Designing a minibinder against an SCP2 domain-containing protein

The target is an SCP2 domain-containing protein from Actinomycetota.

Target sequence: MQERLTANHIAEQVFDHMVPKILVEQPDIARRVNAVIGIELTGENGGYWTLDLTDTPVIERGKTKEPKCTLTAQVDDFRDLLTNGSVRAALDAFKKKRIQASGHLPTILKLEVLLKSLSKQNNVVA

Starting binder sequence: SEIEKRAIRKGSEQFIELLVSEFGGKGEEAMAILDKYGVVTYEQAKLFEKEVIKLYEEYLGRDFSEEELDDIDAQHEFLILMTLDQLRKAAAQ

The predicted pose of the binder on its target:
């Protein structure tokens, strides 16, 4: 029987577990981003996470700080992005309005390395 | 339109910012290429991009892979399109 993580579990798994672990294992990611990022996932079991990717990375549920940039997507569209973490795939999602971005745009693009790391780990878990 | 021209130019300036952050240099040279083409049309943006890629390949002493080139092109397009979205929203206020 093939068991797949649902969109409802993927947001919690990514932001409550995978991202904190990746940032410890690859501290250069936070240093390269060097900003507070907002992640807003709409839909059932979504939410808002504040990613403080500065000197001492902290990931928190809710809007705990003012972000330099914010990504907004439905949970299902976020899950689809994780299956293919390429910059081209992300661009296509933005063009189709599945993902929205605001704030400092070059900073958003620095999240590519995190996205690629998440994409590799999600494929292994699936 | 004037908003589109502004987005193309500003998005291309942000593209230079991204490349300098990633590769650690050549911002002044990239800005000179931007000024050479003016970069207010998509055609000019592509000419600028091609020459900036060549600048960074020389600087790094290697060619970018096909995947890297596609990522770089997508990053540039992203910066233009999202800047356009931001400028249109600001103008609507």
């Amino acid at each position: 029987m093939q068991e797949r993580l649902t969109a409802n579990h993927i947001a919690e798994q990514v932001f409550d577990h995978m991202v904190p672990k990746i940032l410890v294992e690859q501290p250069d990611i936070a240093r390269r981003v060097n900003a507070v990022i907002g992640i807003e996932l709409t839909g059932e079991n979504g939410g808002y996470w504040t990613l403080d990717l500065t000197d001492t990375p902290v990931i928190e549920r809710g809007k705990t700080k003012e972000p330099k940039c914010t990504l907004t997507a439905q949970v299902d569209d976020f899950r689809d992005l994780l299956t293919n973490g390429s910059v081209r795939a992300a661009l296509d999602a933005f063009k189709k309005k599945r993902i929205q971005a605001s704030g400092h745009l070059p900073t958003i693009l620095k999240l590519e390395v995190l996205l690629k790391s998440l994409s590799k780990q999600n494929n292994v878990v699936a | 339109s004037e908003i589109e021209k502004r987005a193309i130019r500003k998005g291309s300036e942000q593209f230079i910012e991204l490349l300098v952050s990633e590769f650690g240099g050549k911002g002044e040279e990239a800005m000179a290429i931007l000024d050479k083409y003016g970069v207010v049309t998509y055609e000019q943006a592509k000419l600028f991009e091609k020459e900036v890629i060549k600048l960074y390949e020389e600087y790094l002493g290697r060619d970018f892979s096909e995947e890297e080139l596609d990522d770089i092109d997508a990053q540039h397009e992203f910066l233009i399109l999202m800047t356009l979205d931001q400028l249109r929203k600001a103008a609507a206020q």

Every structure and outcome described here is a computational prediction, and no binding has been measured.

The first variant changes binder aspartate 70 to tyrosine and glutamine 75 to phenylalanine, and is predicted to bind worse than its parent, the starting design. Tyr70 hydrogen-bonds to target Arg88 but cannot form the aspartate's salt bridge, and binder Asp73 loses its bridge to that arginine too. Phe75 still meets target Val87 and Leu109 but has no donor for the hydrogen bond to target Glu112. These polar losses may explain the result. The parent is kept, as it is whenever a variant fails to improve on it.

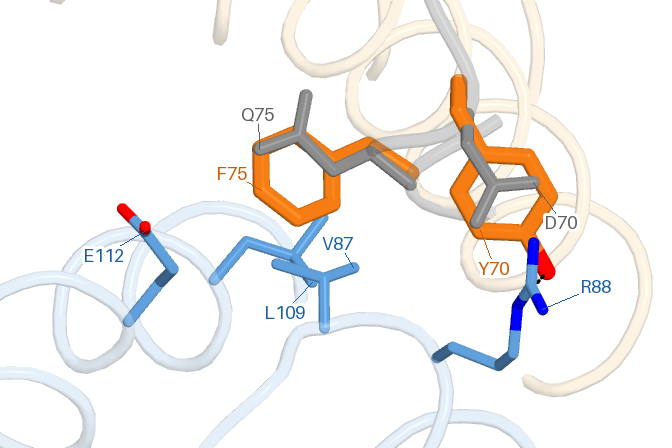
Glutamine 75 to phenylalanine and aspartate 70 to tyrosine near target Val87, Arg88, Leu109 and Glu112, with old side chains gray, new ones orange and target residues blue. These views use one predicted model apiece and draw its polar contacts as dashes; the text goes by what most predictions agree on, which may be fewer bonds.

Mutating aspartate 71 to glutamate, glutamine 75 to histidine and phenylalanine 78 to tyrosine makes predicted binding much worse. Glu71 and His75 preserve the old contacts. Tyr78 reaches beyond target Leu91 and Leu109 to Ala90 and Phe94, but brings a hydroxyl into a nonpolar pocket, which may be costly.

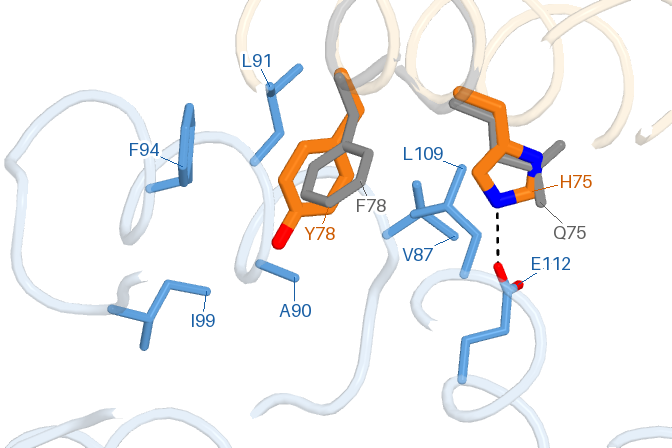
Phenylalanine 78 to tyrosine and glutamine 75 to histidine, with target Leu91, Phe94, Leu109 and Glu112.

With aspartate 71 to phenylalanine, glutamate 77 to aspartate and leucine 79 to valine, the design is predicted to bind far worse. In the parent, Asp71 pairs with target Lys116, Glu77 with target Arg88 and Lys95, and Leu79 lies against target Leu105, Pro106 and Leu109. The variant cannot be placed reliably on the target, so there are no new contacts to interpret.

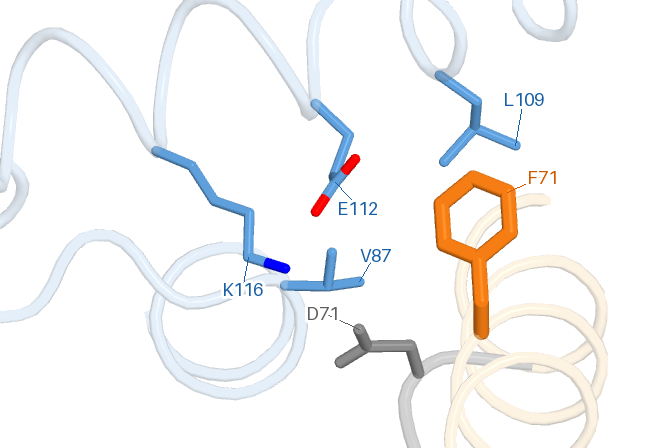
Aspartate 71 to phenylalanine, with target Val87, Leu109, Glu112 and Lys116.

Aspartate 73 to tyrosine, together with phenylalanine 78 to methionine, gives a variant predicted to bind much better. Tyr73 gives up a salt bridge and only grazes target Arg88. Met78 keeps target Leu91 and Leu109 and adds Ala90, perhaps because a flexible chain fits the pocket more easily than a rigid ring. This variant becomes the parent.

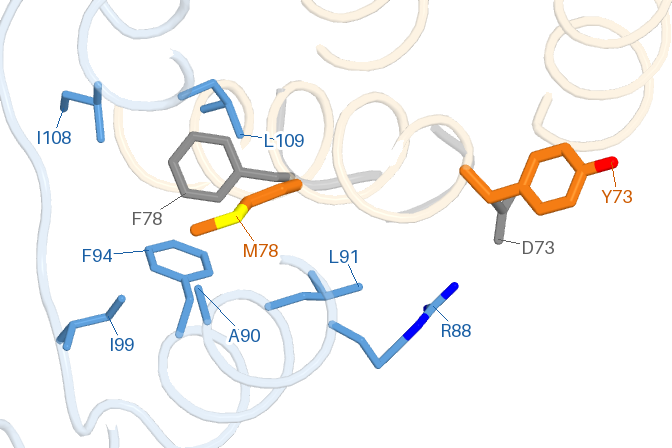
Phenylalanine 78 to methionine and aspartate 73 to tyrosine, with target Arg88, Ala90, Leu91 and Leu109.

Changing glutamate 43 to aspartate, glutamine 44 to glutamate and aspartate 70 to glutamate leaves predicted binding about the same. Binder positions 43 and 44, in helix 3, make no consistent contact with the target. Glu70 loses a backbone hydrogen bond but retains the salt bridge to target Arg88, so either acid seems to serve.

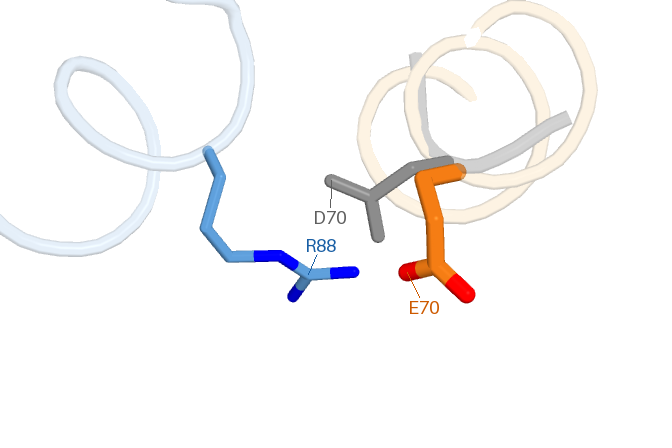
Aspartate 70 to glutamate beside target Arg88.

A variant carrying glutamate 17 to isoleucine, tyrosine 73 to glutamate and alanine 74 to phenylalanine is predicted to bind far worse. Ile17 loses the hydrogen bond to target His104, and Glu73 finds no partner. Where the alanine sat against target Val87 and Arg88, Phe74 extends to Ala90, Leu91, Leu109 and Glu112. Binder Asp70 loses its salt bridge, suggesting that the ring displaces its neighbors.

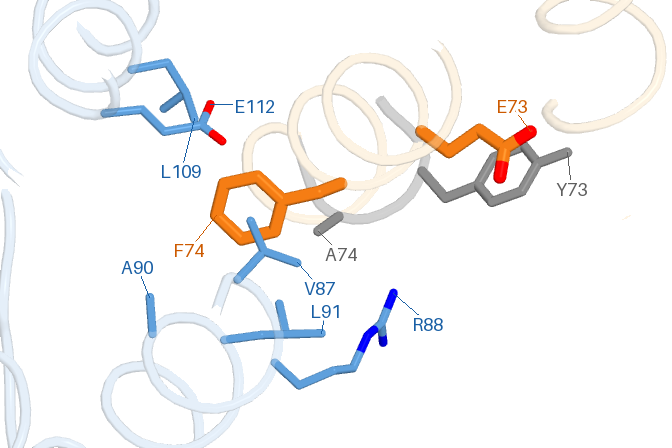
Alanine 74 to phenylalanine and tyrosine 73 to glutamate, with target Val87, Arg88, Leu91 and Leu109.

Predicted binding is worse with glutamate 17 to valine and glutamate 77 to aspartate. Val17 still touches target Pro106 but cannot hydrogen-bond to His104. The shorter Asp77 keeps its salt bridge to target Arg88 and loses the one to Lys95. Either loss could be responsible.

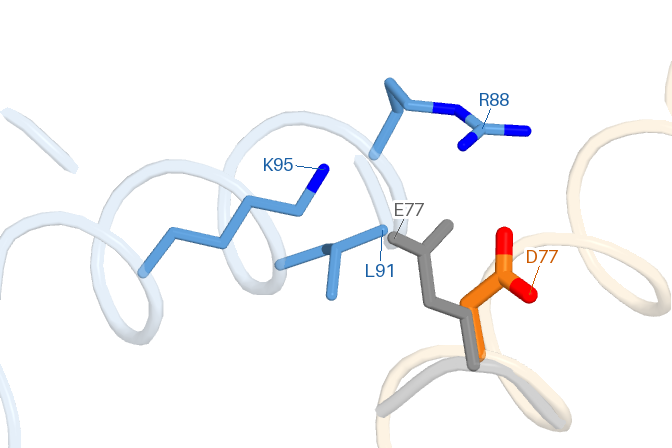
Glutamate 77 to aspartate, with target Arg88, Leu91 and Lys95.

The combination of aspartate 71 to tyrosine, glutamine 75 to histidine and methionine 78 to tyrosine is predicted to bind much worse. Tyr71 forfeits the bridge to target Lys116, while His75 maintains the hydrogen bond to target Glu112. Tyr78 trades target Ala90 for Phe94. Binder Ala74 loses target Val87 and Arg88, as though the larger side chains hold helix 4 away.

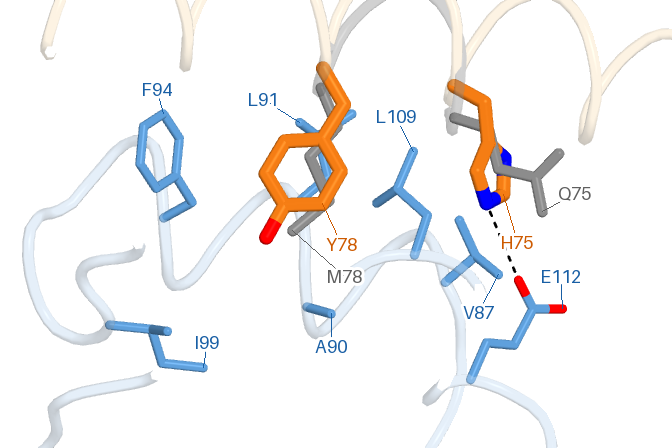
Methionine 78 to tyrosine and glutamine 75 to histidine, with target Ala90, Leu91, Phe94 and Glu112.

Introducing glutamate 17 to methionine, serine 21 to tyrosine and methionine 82 to isoleucine makes predicted binding far worse. Met17 leaves target His104 and Pro106. Tyr21 swaps a hydrogen bond to target Lys110 for one to the backbone of Arg32. The branched Ile82 no longer reaches target Ala101, and binder Gln86 loses its hydrogen bond to the backbone of target Gly103. The cost may be shared between helices 1 and 4.

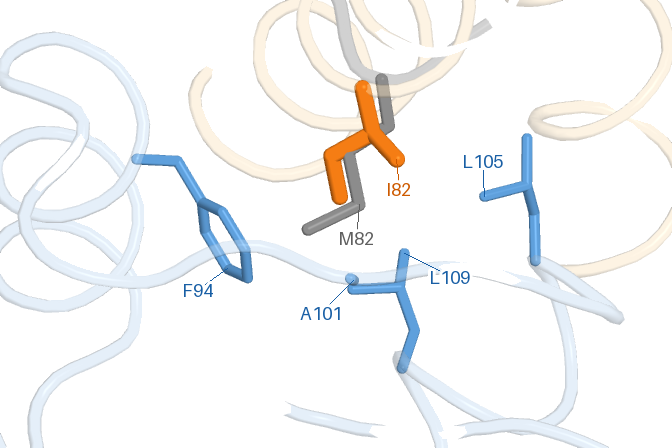
Methionine 82 to isoleucine, with target Phe94, Ala101 and Leu105.

Serine 12 to alanine, aspartate 70 to glutamate and tyrosine 73 to aspartate together have little effect on predicted binding. Binder position 12 is outside the interface. Glu70 drifts from target Arg88 while Asp73 regains its salt bridge there, so one acid may stand in for the other. Since Tyr73 appears dispensable, the earlier gain more likely came from Met78.

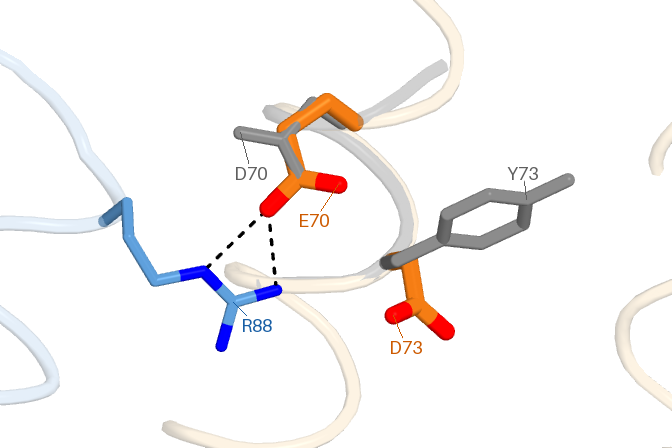
Aspartate 70 to glutamate and tyrosine 73 to aspartate around target Arg88.

When aspartate 71 to threonine, methionine 78 to leucine and leucine 81 to aspartate are combined, the design is predicted to bind better. Thr71 stays against target Val87 and sheds both the bridge to Lys116 and a likely repulsion from Glu112. Leu78 exchanges target Ala90 for Phe94. Asp81 turns a nonpolar contact with target Lys95 into a salt bridge, although binder Glu77 loses its bridge to target Arg88. Any of the mutations could contribute, and all three pass into the new parent.

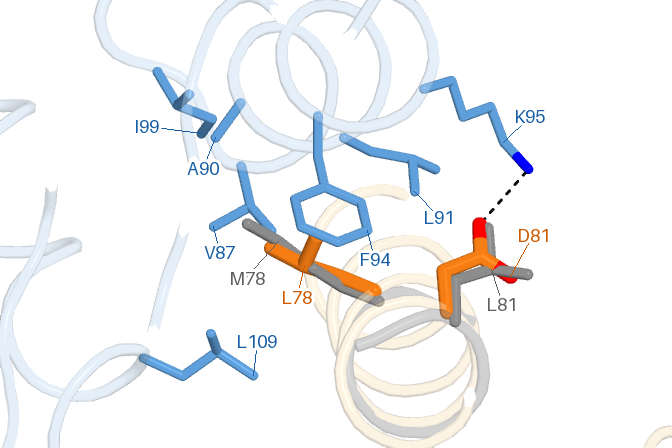
Methionine 78 to leucine and leucine 81 to aspartate, with target Leu91, Phe94, Lys95 and Leu109.

Far worse binding is predicted for aspartate 70 to glutamate, aspartate 85 to asparagine and glutamine 86 to arginine. Glu70 keeps its salt bridge, and Arg86 retains the contacts with target Gly103 and Leu105. Asn85 leaves target Phe94, and binder Thr71 and Gln75 lose target Val87. Glu70 was tolerated earlier, which points toward the other mutations, though their own contacts hardly explain so large a drop.

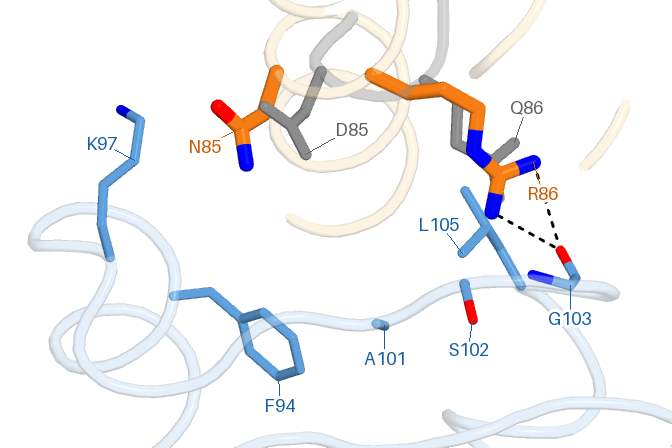
Glutamine 86 to arginine and aspartate 85 to asparagine, with target Phe94, Lys97, Gly103 and Leu105.

The variant with glutamate 17 to lysine, leucine 18 to valine and lysine 89 to glutamate is predicted to bind worse. Lys17 loses target His104 and Pro106, and Glu89 loses a marginal contact with target Gln100. Val18 keeps target Leu109 and adds Pro106, but binder Ser21 no longer hydrogen-bonds to target Lys110. Helix 1 seems to need its polar anchors.

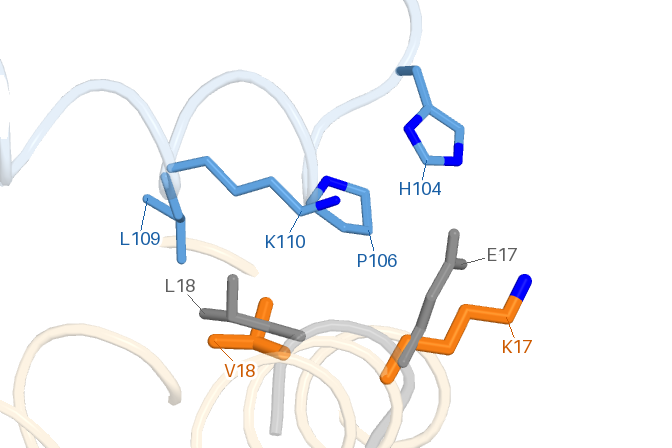
Leucine 18 to valine and glutamate 17 to lysine, with target His104, Pro106, Leu109 and Lys110.

Mutating glutamate 77 to glutamine, leucine 78 to tryptophan and glutamine 86 to phenylalanine makes predicted binding much worse. Gln77 and Phe86 both disengage, removing a salt bridge to target Lys95 and the hydrogen bond to target Gly103. Trp78 reaches on to target Leu105 and Ile108, yet binder Thr71 and Ala74 lose target Val87. The large ring may gain its contacts at the expense of the whole helix's fit.

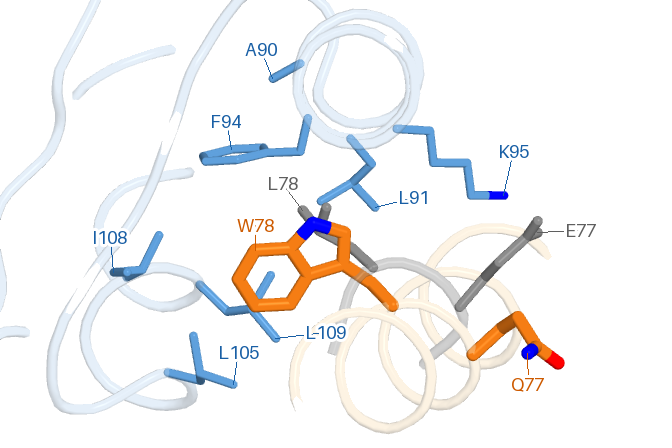
Leucine 78 to tryptophan and glutamate 77 to glutamine, with target Leu91, Phe94, Lys95 and Ile108.

With aspartate 70 to proline and lysine 89 to arginine, the design is predicted to bind worse. Arg89, like the lysine, only brushes target Gln100. Pro70 cannot form a salt bridge with target Arg88, though binder Glu77 picks one up. Proline also lacks a backbone NH and may disturb helix 4.

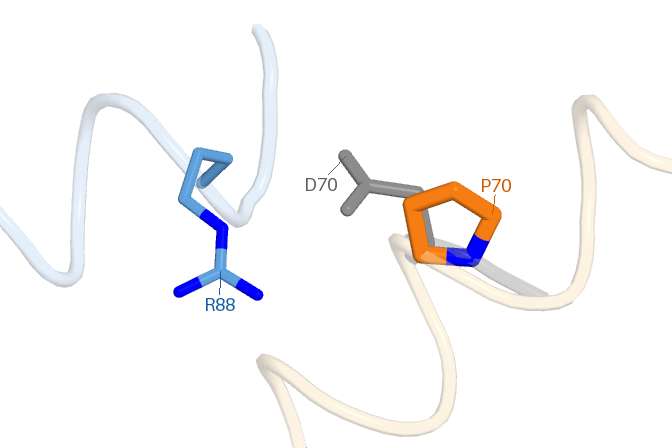
Aspartate 70 to proline beside target Arg88.

Glutamate 67 to serine paired with leucine 78 to phenylalanine is predicted to bind far worse. Ser67 loses only a faint contact with target Lys116, making the ring the likelier cause. Phe78 adds target Leu105, but binder Asp81 and Asp85 lose target Phe94, and binder Met82 loses target Ala101. Again an aromatic residue here seems to crowd out nearby contacts.

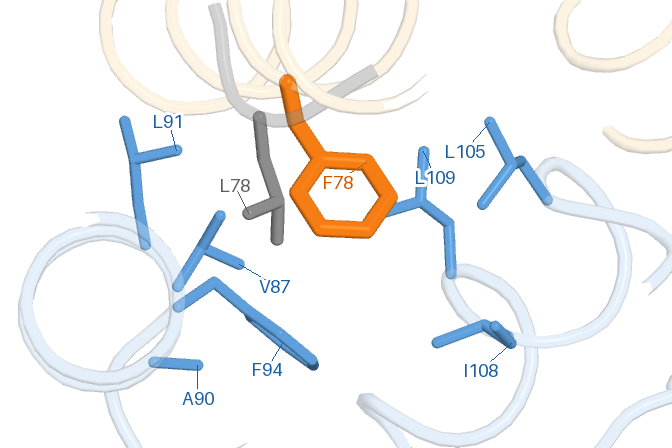
Leucine 78 to phenylalanine, with target Leu91, Phe94, Leu105 and Leu109.

Predicted binding is essentially unchanged by the binder mutations leucine 47 to lysine, tyrosine 73 to aspartate and arginine 88 to glutamate. Binder positions 47 and 88 do not engage the target. Binder Asp73 and Glu77 both gain salt bridges to the target's Arg88, which suggests that further acids add little once binder Asp70 pairs with it.

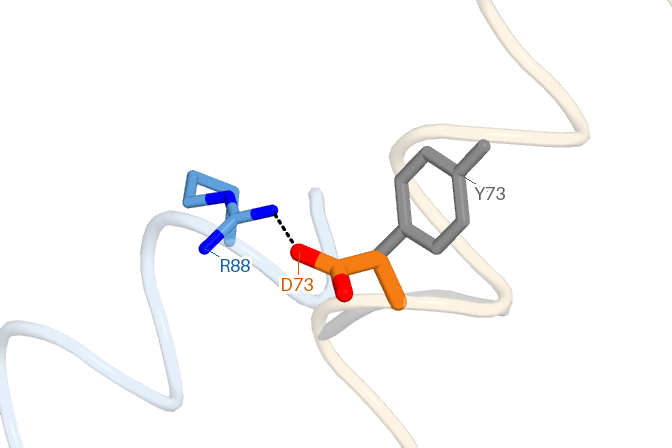
Tyrosine 73 to aspartate beside target Arg88.

A variant with glutamate 22 to glutamine and leucine 79 to isoleucine is predicted to bind about as well as the parent. Gln22 gives up the salt bridge to target Arg32, which therefore seems nonessential. Ile79, the same size as leucine, covers the same target residues, Leu105, Pro106 and Leu109.

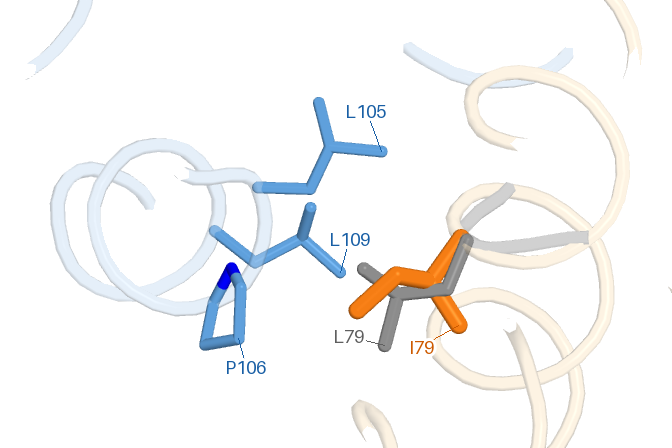
Leucine 79 to isoleucine, with target Leu105, Pro106 and Leu109.

Changing leucine 18 to arginine, glutamate 22 to arginine and alanine 74 to arginine gives much worse predicted binding. Arg18 gains a salt bridge to target Glu112, while Arg22 loses the one to target Arg32. Arg74 puts a bulky positive side chain beside target Arg88, and binder positions 71, 74 and 75 all lose target Val87. Crowding and repulsion are plausible causes.

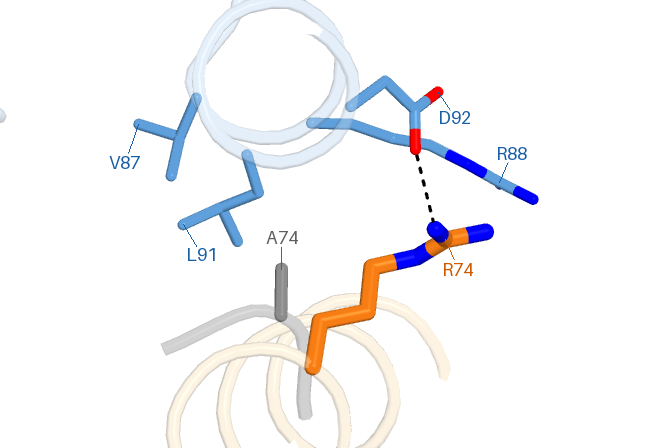
Alanine 74 to arginine, with target Val87, Arg88, Leu91 and Asp92.

The best design is thus the last parent, carrying Thr71, Tyr73, Leu78 and Asp81. Its interface is modelled with confidence, and it is predicted to bind far better than the starting design.

Final binder sequence: SEIEKRAIRKGSEQFIELLVSEFGGKGEEAMAILDKYGVVTYEQAKLFEKEVIKLYEEYLGRDFSEEELDTIYAQHELLIDMTLDQLRKAAAQ

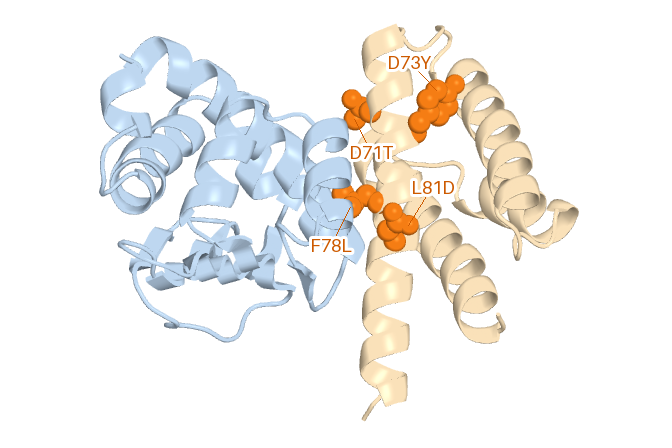
The final complex, with the target pale blue, the binder pale orange and side chains that differ from the start as orange spheres.

Against this target, the predictions favor a closely seated helix 4 with an aliphatic center. They favor leucine or methionine at binder position 78, facing target Leu91, Phe94 and Leu109; leucine or isoleucine at 79, against target Leu105, Pro106 and Leu109; and methionine at 82, reaching target Phe94 and Ala101. Small residues at binder positions 71 and 74, with Gln75, suit the close approach to target Val87.

Around this center, the predictions favor polar partners: an acid at binder position 70 for target Arg88, binder Glu77 and Asp81 for target Lys95, and binder Gln86 for the backbone of target Gly103. On helix 1, they favor Glu17 for target His104, Leu18 for target Leu109 and Ser21 for target Lys110. Binder position 73 accepts tyrosine or aspartate, and position 22 appears not to need its charge.

The predictions disfavor aromatic rings at binder positions 71 and 78, bulky residues at 74, proline at 70 and replacement of Glu17. Because every variant combines mutations, these preferences remain inferences, but together they favor side chains that fit without displacing their neighbors over larger ones that simply touch more of the target.